The target was a four-helix bundle protein from Bacteroidota.

Target sequence: MKRENVLQEKSYAFSLRILKLSKHLRNNGEYPLANQIMRSGTSIGANIEEALGGSSYRDFCSKLQIAYKEARETKYWLRLLKDGEILDKKLSYSLLADCEEILRLIVSILNTVKQNLQKKSAANG

Starting minibinder sequence: SDDELFEEMMAFNNVLVGSGGAPVEEAVAKTDSPAAKKGYELFKKYASKKEVDAIAKAVKDGDSIEILLVLLLVLFAAVN

Modelled complex:
């Protein structure tokens, strides 16, 4: 099975970076933050996989909305690590850039879905 | 059956994303996926000329997000 959807690829790559980040945070004694960002950061890609593998338009939209929320939460944790000076600023900005790119891709898809739903309602039937 | 049309269009999307930039007709001819072939028939029936051109360009460029977005628009036309 081969698929190279860029959202799938980028979210998986980001999850791998989150695994490394979580290990780094644990090695520095930041267990609660490591746990939080591990869960939210890897959930982004997990929900994208479920969306693309789903069997209904509604399930697709629902899973993407969850991925969006997890990406926003992950962005919050990364900002907290950066502003709290727990994580190196260069690494923090790099991870934030990746997270924000994923967010933009999710939003692009969700906006297209929203436009389709609005057109269906407005088409008066 | 809107869910069935979604599955067919997503199967077609997956074939195009995985095609390595091959022309749409060639990619569909190579697949063993009946759902993807049905998705291609939906695409041919409902896509505008602009959407046909957009898909051809997106497949050539390997732009998997654009492929998905255009096919979702075509799916919307098919279910309405």
């Amino acid at each position: 099975m081969k698929r190279e959807n860029v959202l799938q690829e980028k979210s998986y790559a980001f999850s791998l970076r989150i695994l490394k980040l979580s290990k780094h945070l644990r090695n520095n004694g930041e267990y609660p933050l490591a746990n939080q960002i591990m869960r939210s950061g890897t959930s982004i890609g997990a929900n994208i996989e479920e969306a693309l593998g789903g069997s209904s338009y509604r399930d697709f939209c629902s899973k993407l909305q969850i991925a969006y929320k997890e990406a926003r939460e992950t962005k919050y944790w990364l900002r907290l690590l950066k502003d709290g000076e727990i994580l190196d600023k260069k690494l923090s900005y790099s991870l934030l850039a990746d997270c924000e790119e994923i967010l933009r891709l999710i939003v692009s898809i969700l906006n297209t879905v929203k436009q389709n739903l609005q057109k269906k309602s407005a088409a008066n039937g | 059956s809107d869910d069935e049309l979604f599955e067919e269009m997503m199967a077609f999307n997956n074939v195009l994303v995985g095609s390595g930039g091959a022309p749409v007709e060639e990619a569909v001819a190579k697949t063993d996926s009946p759902a993807a072939k049905k998705g291609y028939e939906l695409f041919k029936k409902y896509a505008s000329k602009k959407e046909v051109d957009a898909i051809a360009k997106a497949v050539k460029d390997g732009d998997s997000i654009e492929i998905l977005l255009v096919l979702l628009l075509v799916l919307f036309a098919a279910v309405n």

All structures and binding outcomes described here came from computation rather than experiment.

## Mutant 1: S64→N, L75→I

In binder helix 5, S64 lay against target N5 and hydrogen-bonded to the backbone of target V6, while L75 made no consistent contact. The S64→N, L75→I mutant was predicted to be detrimental to binding. It could not be placed reliably on the target, and the effects of the two swaps could not be separated. Neither was kept.

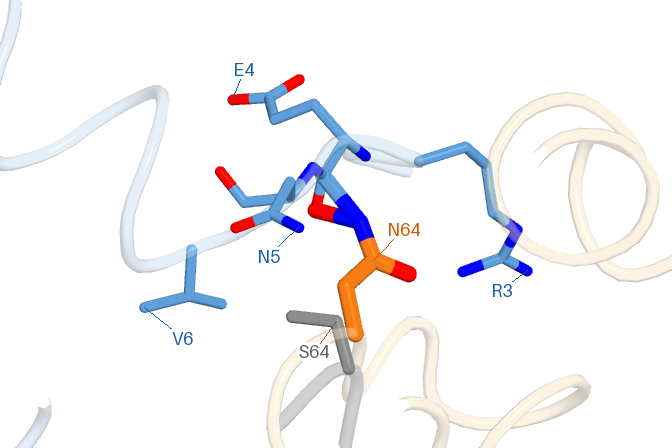
S64→N near target R3, E4, N5 and V6, with the old side chain gray, the new one orange and target residues blue. In every panel, a dashed line is a polar contact in that particular model; only those that persist from model to model count as bonds in the text.

## Mutant 2: E7→D

E7, in binder helix 1, rested on target S55. With E7→D, the binder was expected to bind less avidly than the starting design. No dependable binding geometry emerged; the shorter aspartate may have fallen short of S55.

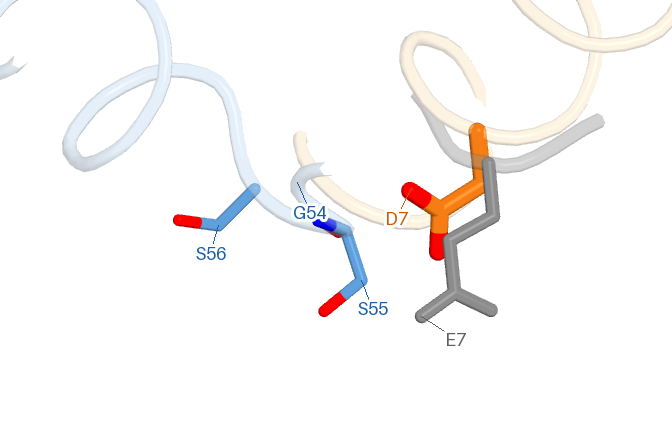
E7→D near target G54, S55 and S56.

## Mutant 3: L69→Y

L69, in binder helix 5, touched target I109. L69→Y was modelled as a probable impairment. The binder's position became uncertain, perhaps because the bulky, rigid ring fitted poorly against the target helix.

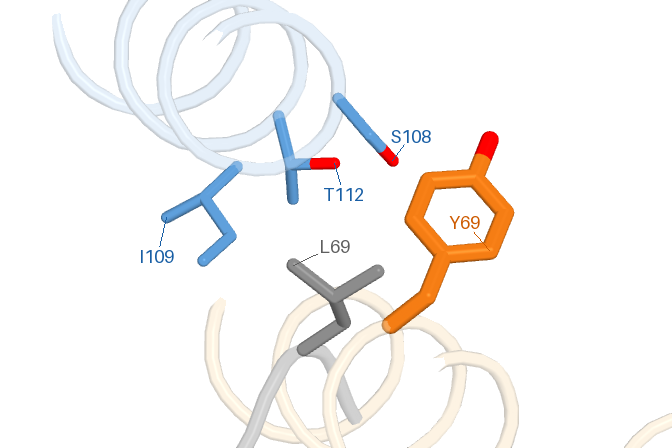
L69→Y near target S108, I109 and T112.

## Mutant 4: I65→G, L69→S

In binder helix 5, I65 contacted target V6 and L105, and L69 contacted target I109. Against the starting design, the computed outcome of I65→G with L69→S was negative for binding. The complex had no well-defined arrangement. Removing two hydrophobic side chains plausibly cost buried surface, although neither swap was tested alone.

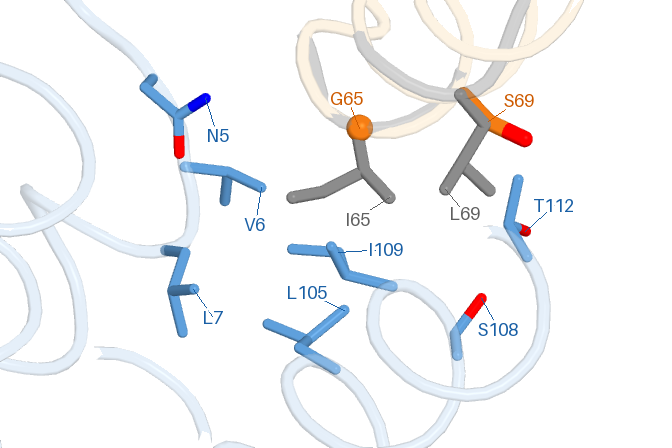
I65→G and L69→S, overlaid on the earlier design's pose, near target V6, L105 and I109.

## Mutant 5: L69→K

The binder was changed by L69→K, replacing the leucine that lay against target I109. A large predicted enhancement followed, and this mutant became the best design so far. K69 touched target S108 and hydrogen-bonded to it. Binder S64 gained a backbone hydrogen bond to target N5 and binder I65 reached I109, while binder D2 lost its salt bridge to target K120. Lysine's long, flexible chain probably delivered a donor to the serine hydroxyl while I65 took over the hydrophobic contact.

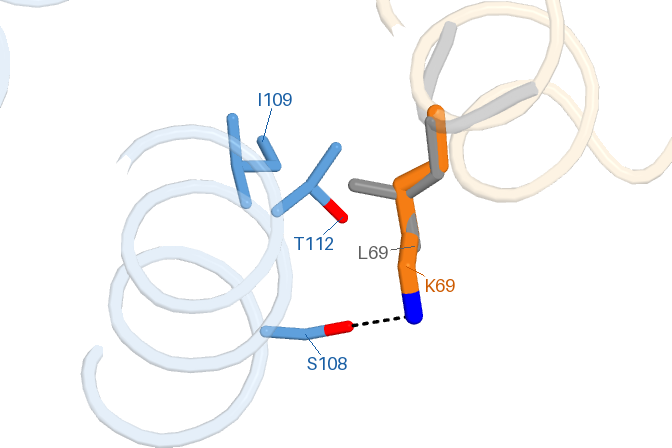
L69→K near target S108, I109 and T112.

## Mutant 6: F76→A

F76, in binder helix 5, contacted target Y57, T112, V113 and N116. The computed verdict on F76→A was that it made little difference, and it was not kept. Alanine touched only N116. The lost contacts did not explain the unchanged result, unless the ring had offered little net benefit.

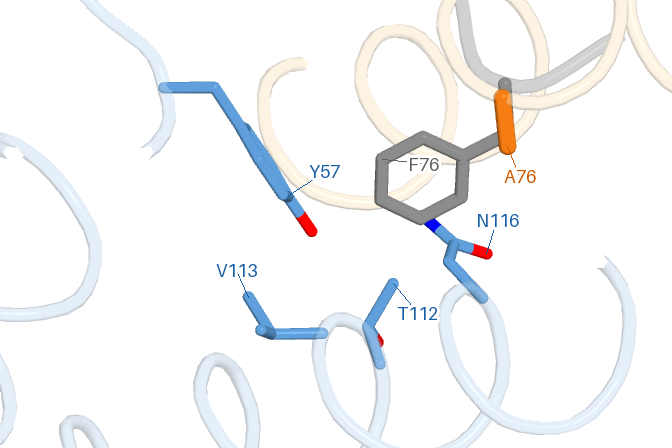
F76→A near target Y57, T112, V113 and N116.

## Mutant 7: K69→T

Binder K69 hydrogen-bonded to target S108. With K69→T, the binder was expected to bind far less avidly than the best design so far. Threonine touched target I109, as leucine had, and made no bond to S108. Polarity without lysine's reach or charge appeared insufficient.

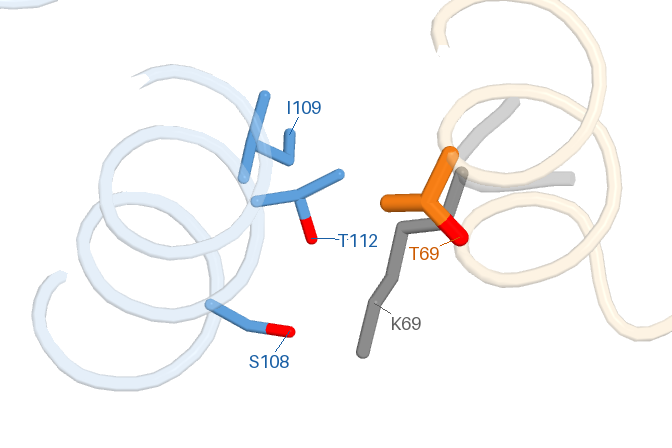
K69→T near target S108, I109 and T112.

## Mutant 8: F6→V

F6, in binder helix 1, nestled against target loop residues S55 and S56 and helical residues Y57 and F60. F6→V was modelled as a probable severe impairment. No reliable placement was found, suggesting that the small, branched valine could not fill the ring's space.

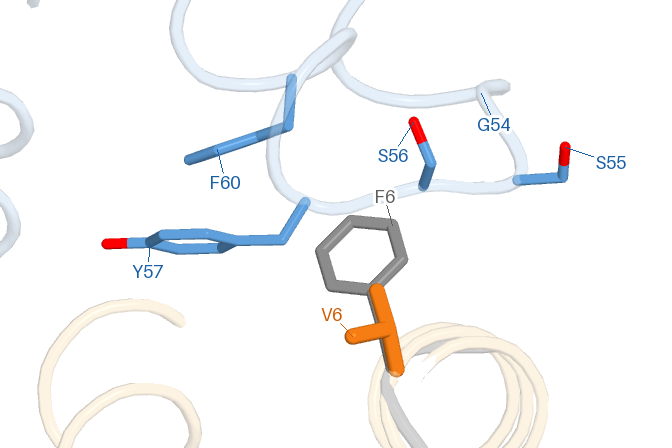
F6→V, overlaid on the earlier design's pose, near target S55, S56, Y57 and F60.

## Mutant 9: E7→R

Binder E7 touched target S55. Against the best design so far, the computed outcome of E7→R was positive for binding, and the swap was carried forward alongside L69→K. Arginine kept the contact and added a hydrogen bond to the S55 backbone. The target loop probably suited a long side chain able to donate to a backbone carbonyl, which neither glutamate nor aspartate normally does.

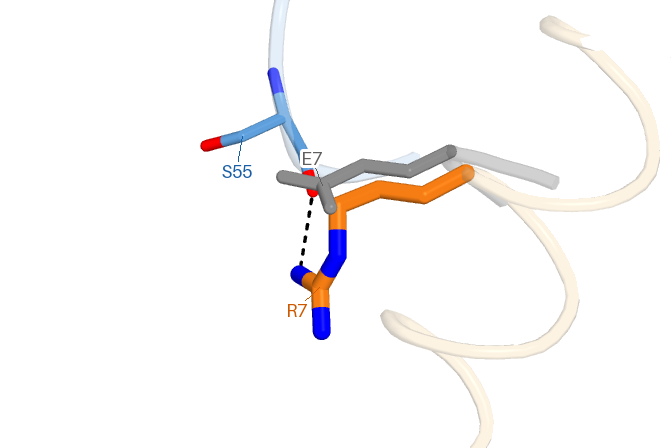
E7→R near target S55.

## Mutant 10: F76→M, V79→M

The binder was changed by F76→M and V79→M. In the best design so far, F76 touched only target N116, and V79, in the binder's terminal loop, had no persistent partner. A predicted enhancement followed, and both swaps were kept. M76 contacted target Y57, T112 and V113, while binder M79 and L75 also reached Y57. Flexible methionines may have fitted more closely around the tyrosine, but neither could be credited individually.

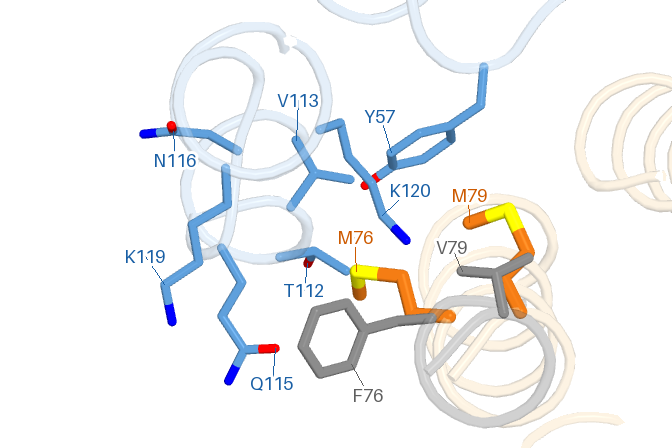
F76→M and V79→M near target Y57, T112, V113, N116 and K120.

## Mutant 11: F6→V

In the updated binder, F6 still contacted target S55, S56, Y57 and F60. F6→V was assessed in this background and predicted to be strongly detrimental. The bound arrangement was again uncertain, so the gains at binder positions 7, 76 and 79 apparently could not compensate for the missing ring.

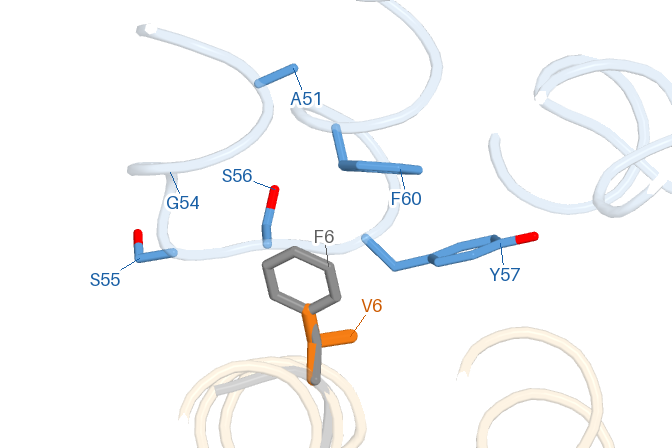
F6→V, overlaid on the earlier design's pose, near target A51, S55, S56, Y57 and F60.

## Mutant 12: L73→T

L73, in binder helix 5, leaned on target T112. With L73→T, the binder was expected to bind more avidly than the best design so far, and the swap was retained. Threonine touched target N116 and hydrogen-bonded to it. Binder L68 reached target F60, and binder M76 gained contact with target L117 and a backbone hydrogen bond to target K120, although binder L75 left target Y57. A small hydroxyl-bearing residue probably suited the asparagine and let the helix settle differently.

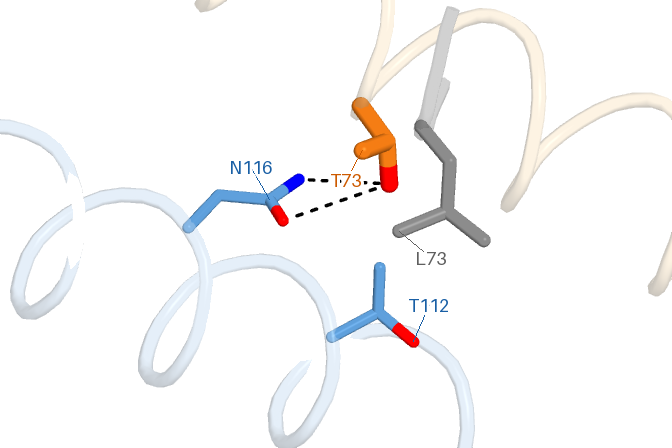
L73→T near target T112 and N116.

## Mutant 13: I65→Q, K69→H

Binder I65 contacted target V6, L105 and I109, while binder K69 bonded to target S108 and touched T112. I65→Q with K69→H was modelled as a probable major impairment. Glutamine kept those neighbours and hydrogen-bonded to the L105 backbone, and histidine bonded to T112 instead of S108. Binder M10, L68 and L72 lost contact with target L52, F60 and Y57, respectively. The new bonds seemingly did not repay these losses, though each swap's share was unresolved.

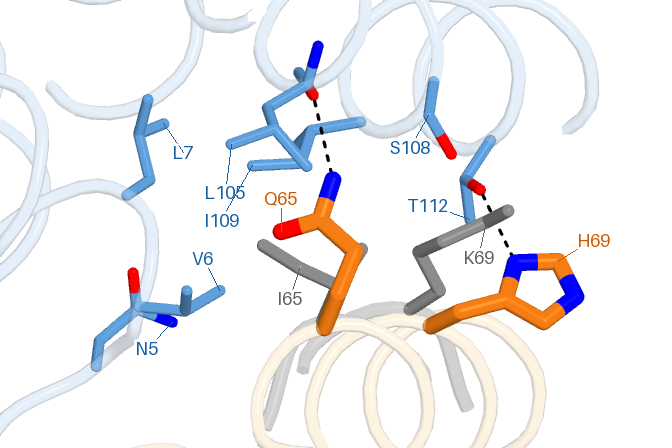
I65→Q and K69→H near target V6, L105, S108, I109 and T112.

## Mutant 14: L68→F

L68, in binder helix 5, sat against target F60 and I109. On evaluation, the L68→F mutant was predicted to bind more weakly than the best design so far. Phenylalanine kept both partners and added target L52, but binder L72 lost target Y57. The larger ring may have disturbed the neighbouring packing.

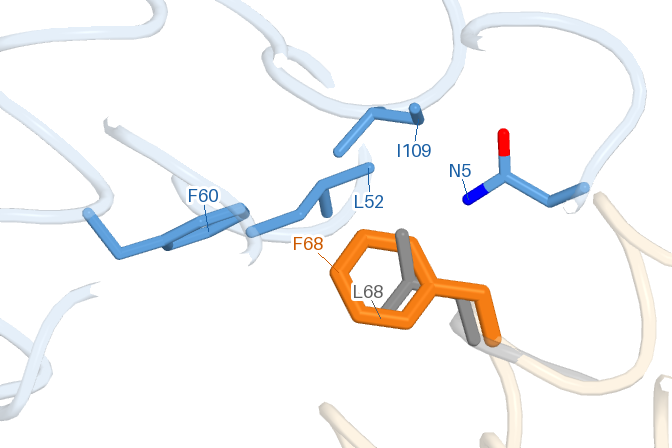
L68→F near target N5, L52, F60 and I109.

## Mutant 15: I65→N, T73→N

Binder I65 covered target V6, L105 and I109, and binder T73 hydrogen-bonded to target N116. The computed verdict on I65→N with T73→N was detrimental. N65 bonded to the L105 backbone but lost V6, while N73 kept a bond to N116 without the packing. Binder K69 shifted its packing from target T112 to S108, and binder M76 lost its contact with target L117 and its bond to K120. An amide may have suited the hydrophobic patch around L105 poorly, but either swap could have been responsible.

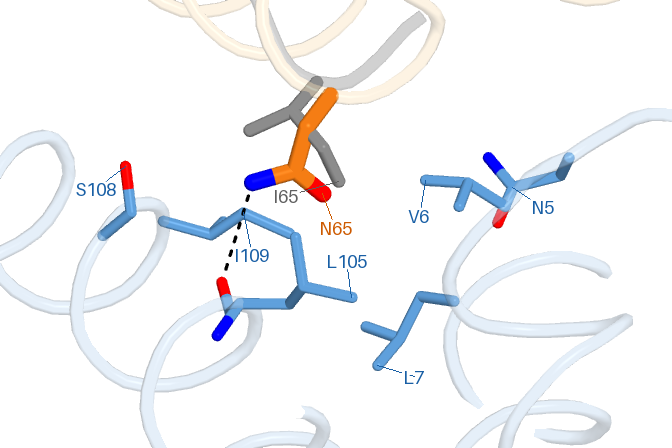
I65→N near target V6, L105, S108 and I109.

## Mutant 16: N80→S

N80, the binder's last residue, only grazed target K120. With N80→S, the binder was expected to bind about as avidly as the best design so far, and the swap was not kept. Serine likewise just brushed K120, consistent with a peripheral position.

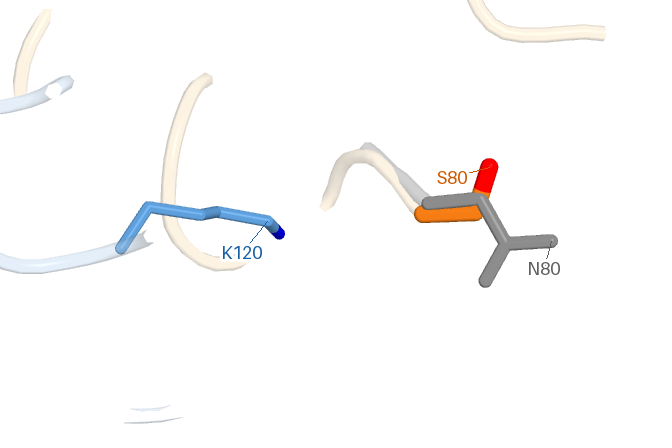
N80→S near target K120.

## Mutant 17: F6→L

Binder F6 lay against target S55, S56, Y57 and F60. F6→L was modelled as a probable large impairment. Leucine touched target G54, S56 and Y57 but missed S55 and F60. Binder R7 also lost its hold on S55 and binder L68 left F60, although binder L75 regained Y57. As with valine, hydrophobicity alone seemed unable to replace the broad, flat ring.

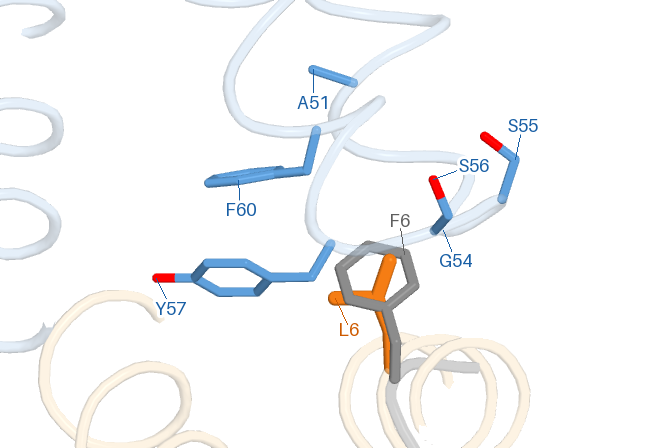
F6→L near target G54, S55, S56, Y57 and F60.

## Final design and target preferences

The best design overall was mutant 12, carrying E7→R, L69→K, L73→T, F76→M and V79→M. It was predicted to bind far better than the starting design, and its interface was modelled with confidence.

Final sequence: SDDELFREMMAFNNVLVGSGGAPVEEAVAKTDSPAAKKGYELFKKYASKKEVDAIAKAVKDGDSIEILKVLLTVLMAAMN

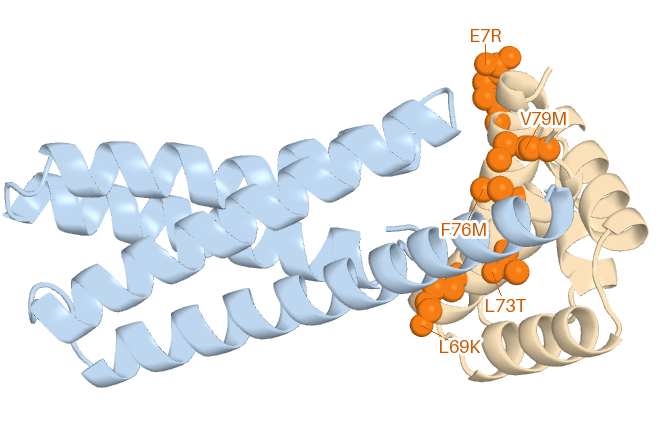
The final complex, with the target pale blue, the binder pale orange and side chains that differ from the start as orange spheres.

In binder helix 1, the predictions favored an aromatic F6 against target S55, S56, Y57 and F60, and a long donor, R7, at the S55 backbone. In helix 5, they favored aliphatic I65 and L68 on the hydrophobic surface formed by target V6, F60, L105 and I109, with the unvaried binder L72 covering target Y57 and F60. Beside that surface they favored polar partners of suitable length: the long K69 for target S108 and the small T73 for target N116. Binder S64 stayed bonded to target N5 and V6, and methionines at binder positions 76 and 79 were favored as a pair around target Y57.

The predictions disfavored smaller aliphatic residues at binder position 6, aspartate at 7, phenylalanine at 68, and tyrosine or threonine at 69. Glycine or amides at 65 also fared poorly, although only alongside other swaps. An added hydrogen bond or contact did not ensure better predicted binding when packing was lost elsewhere.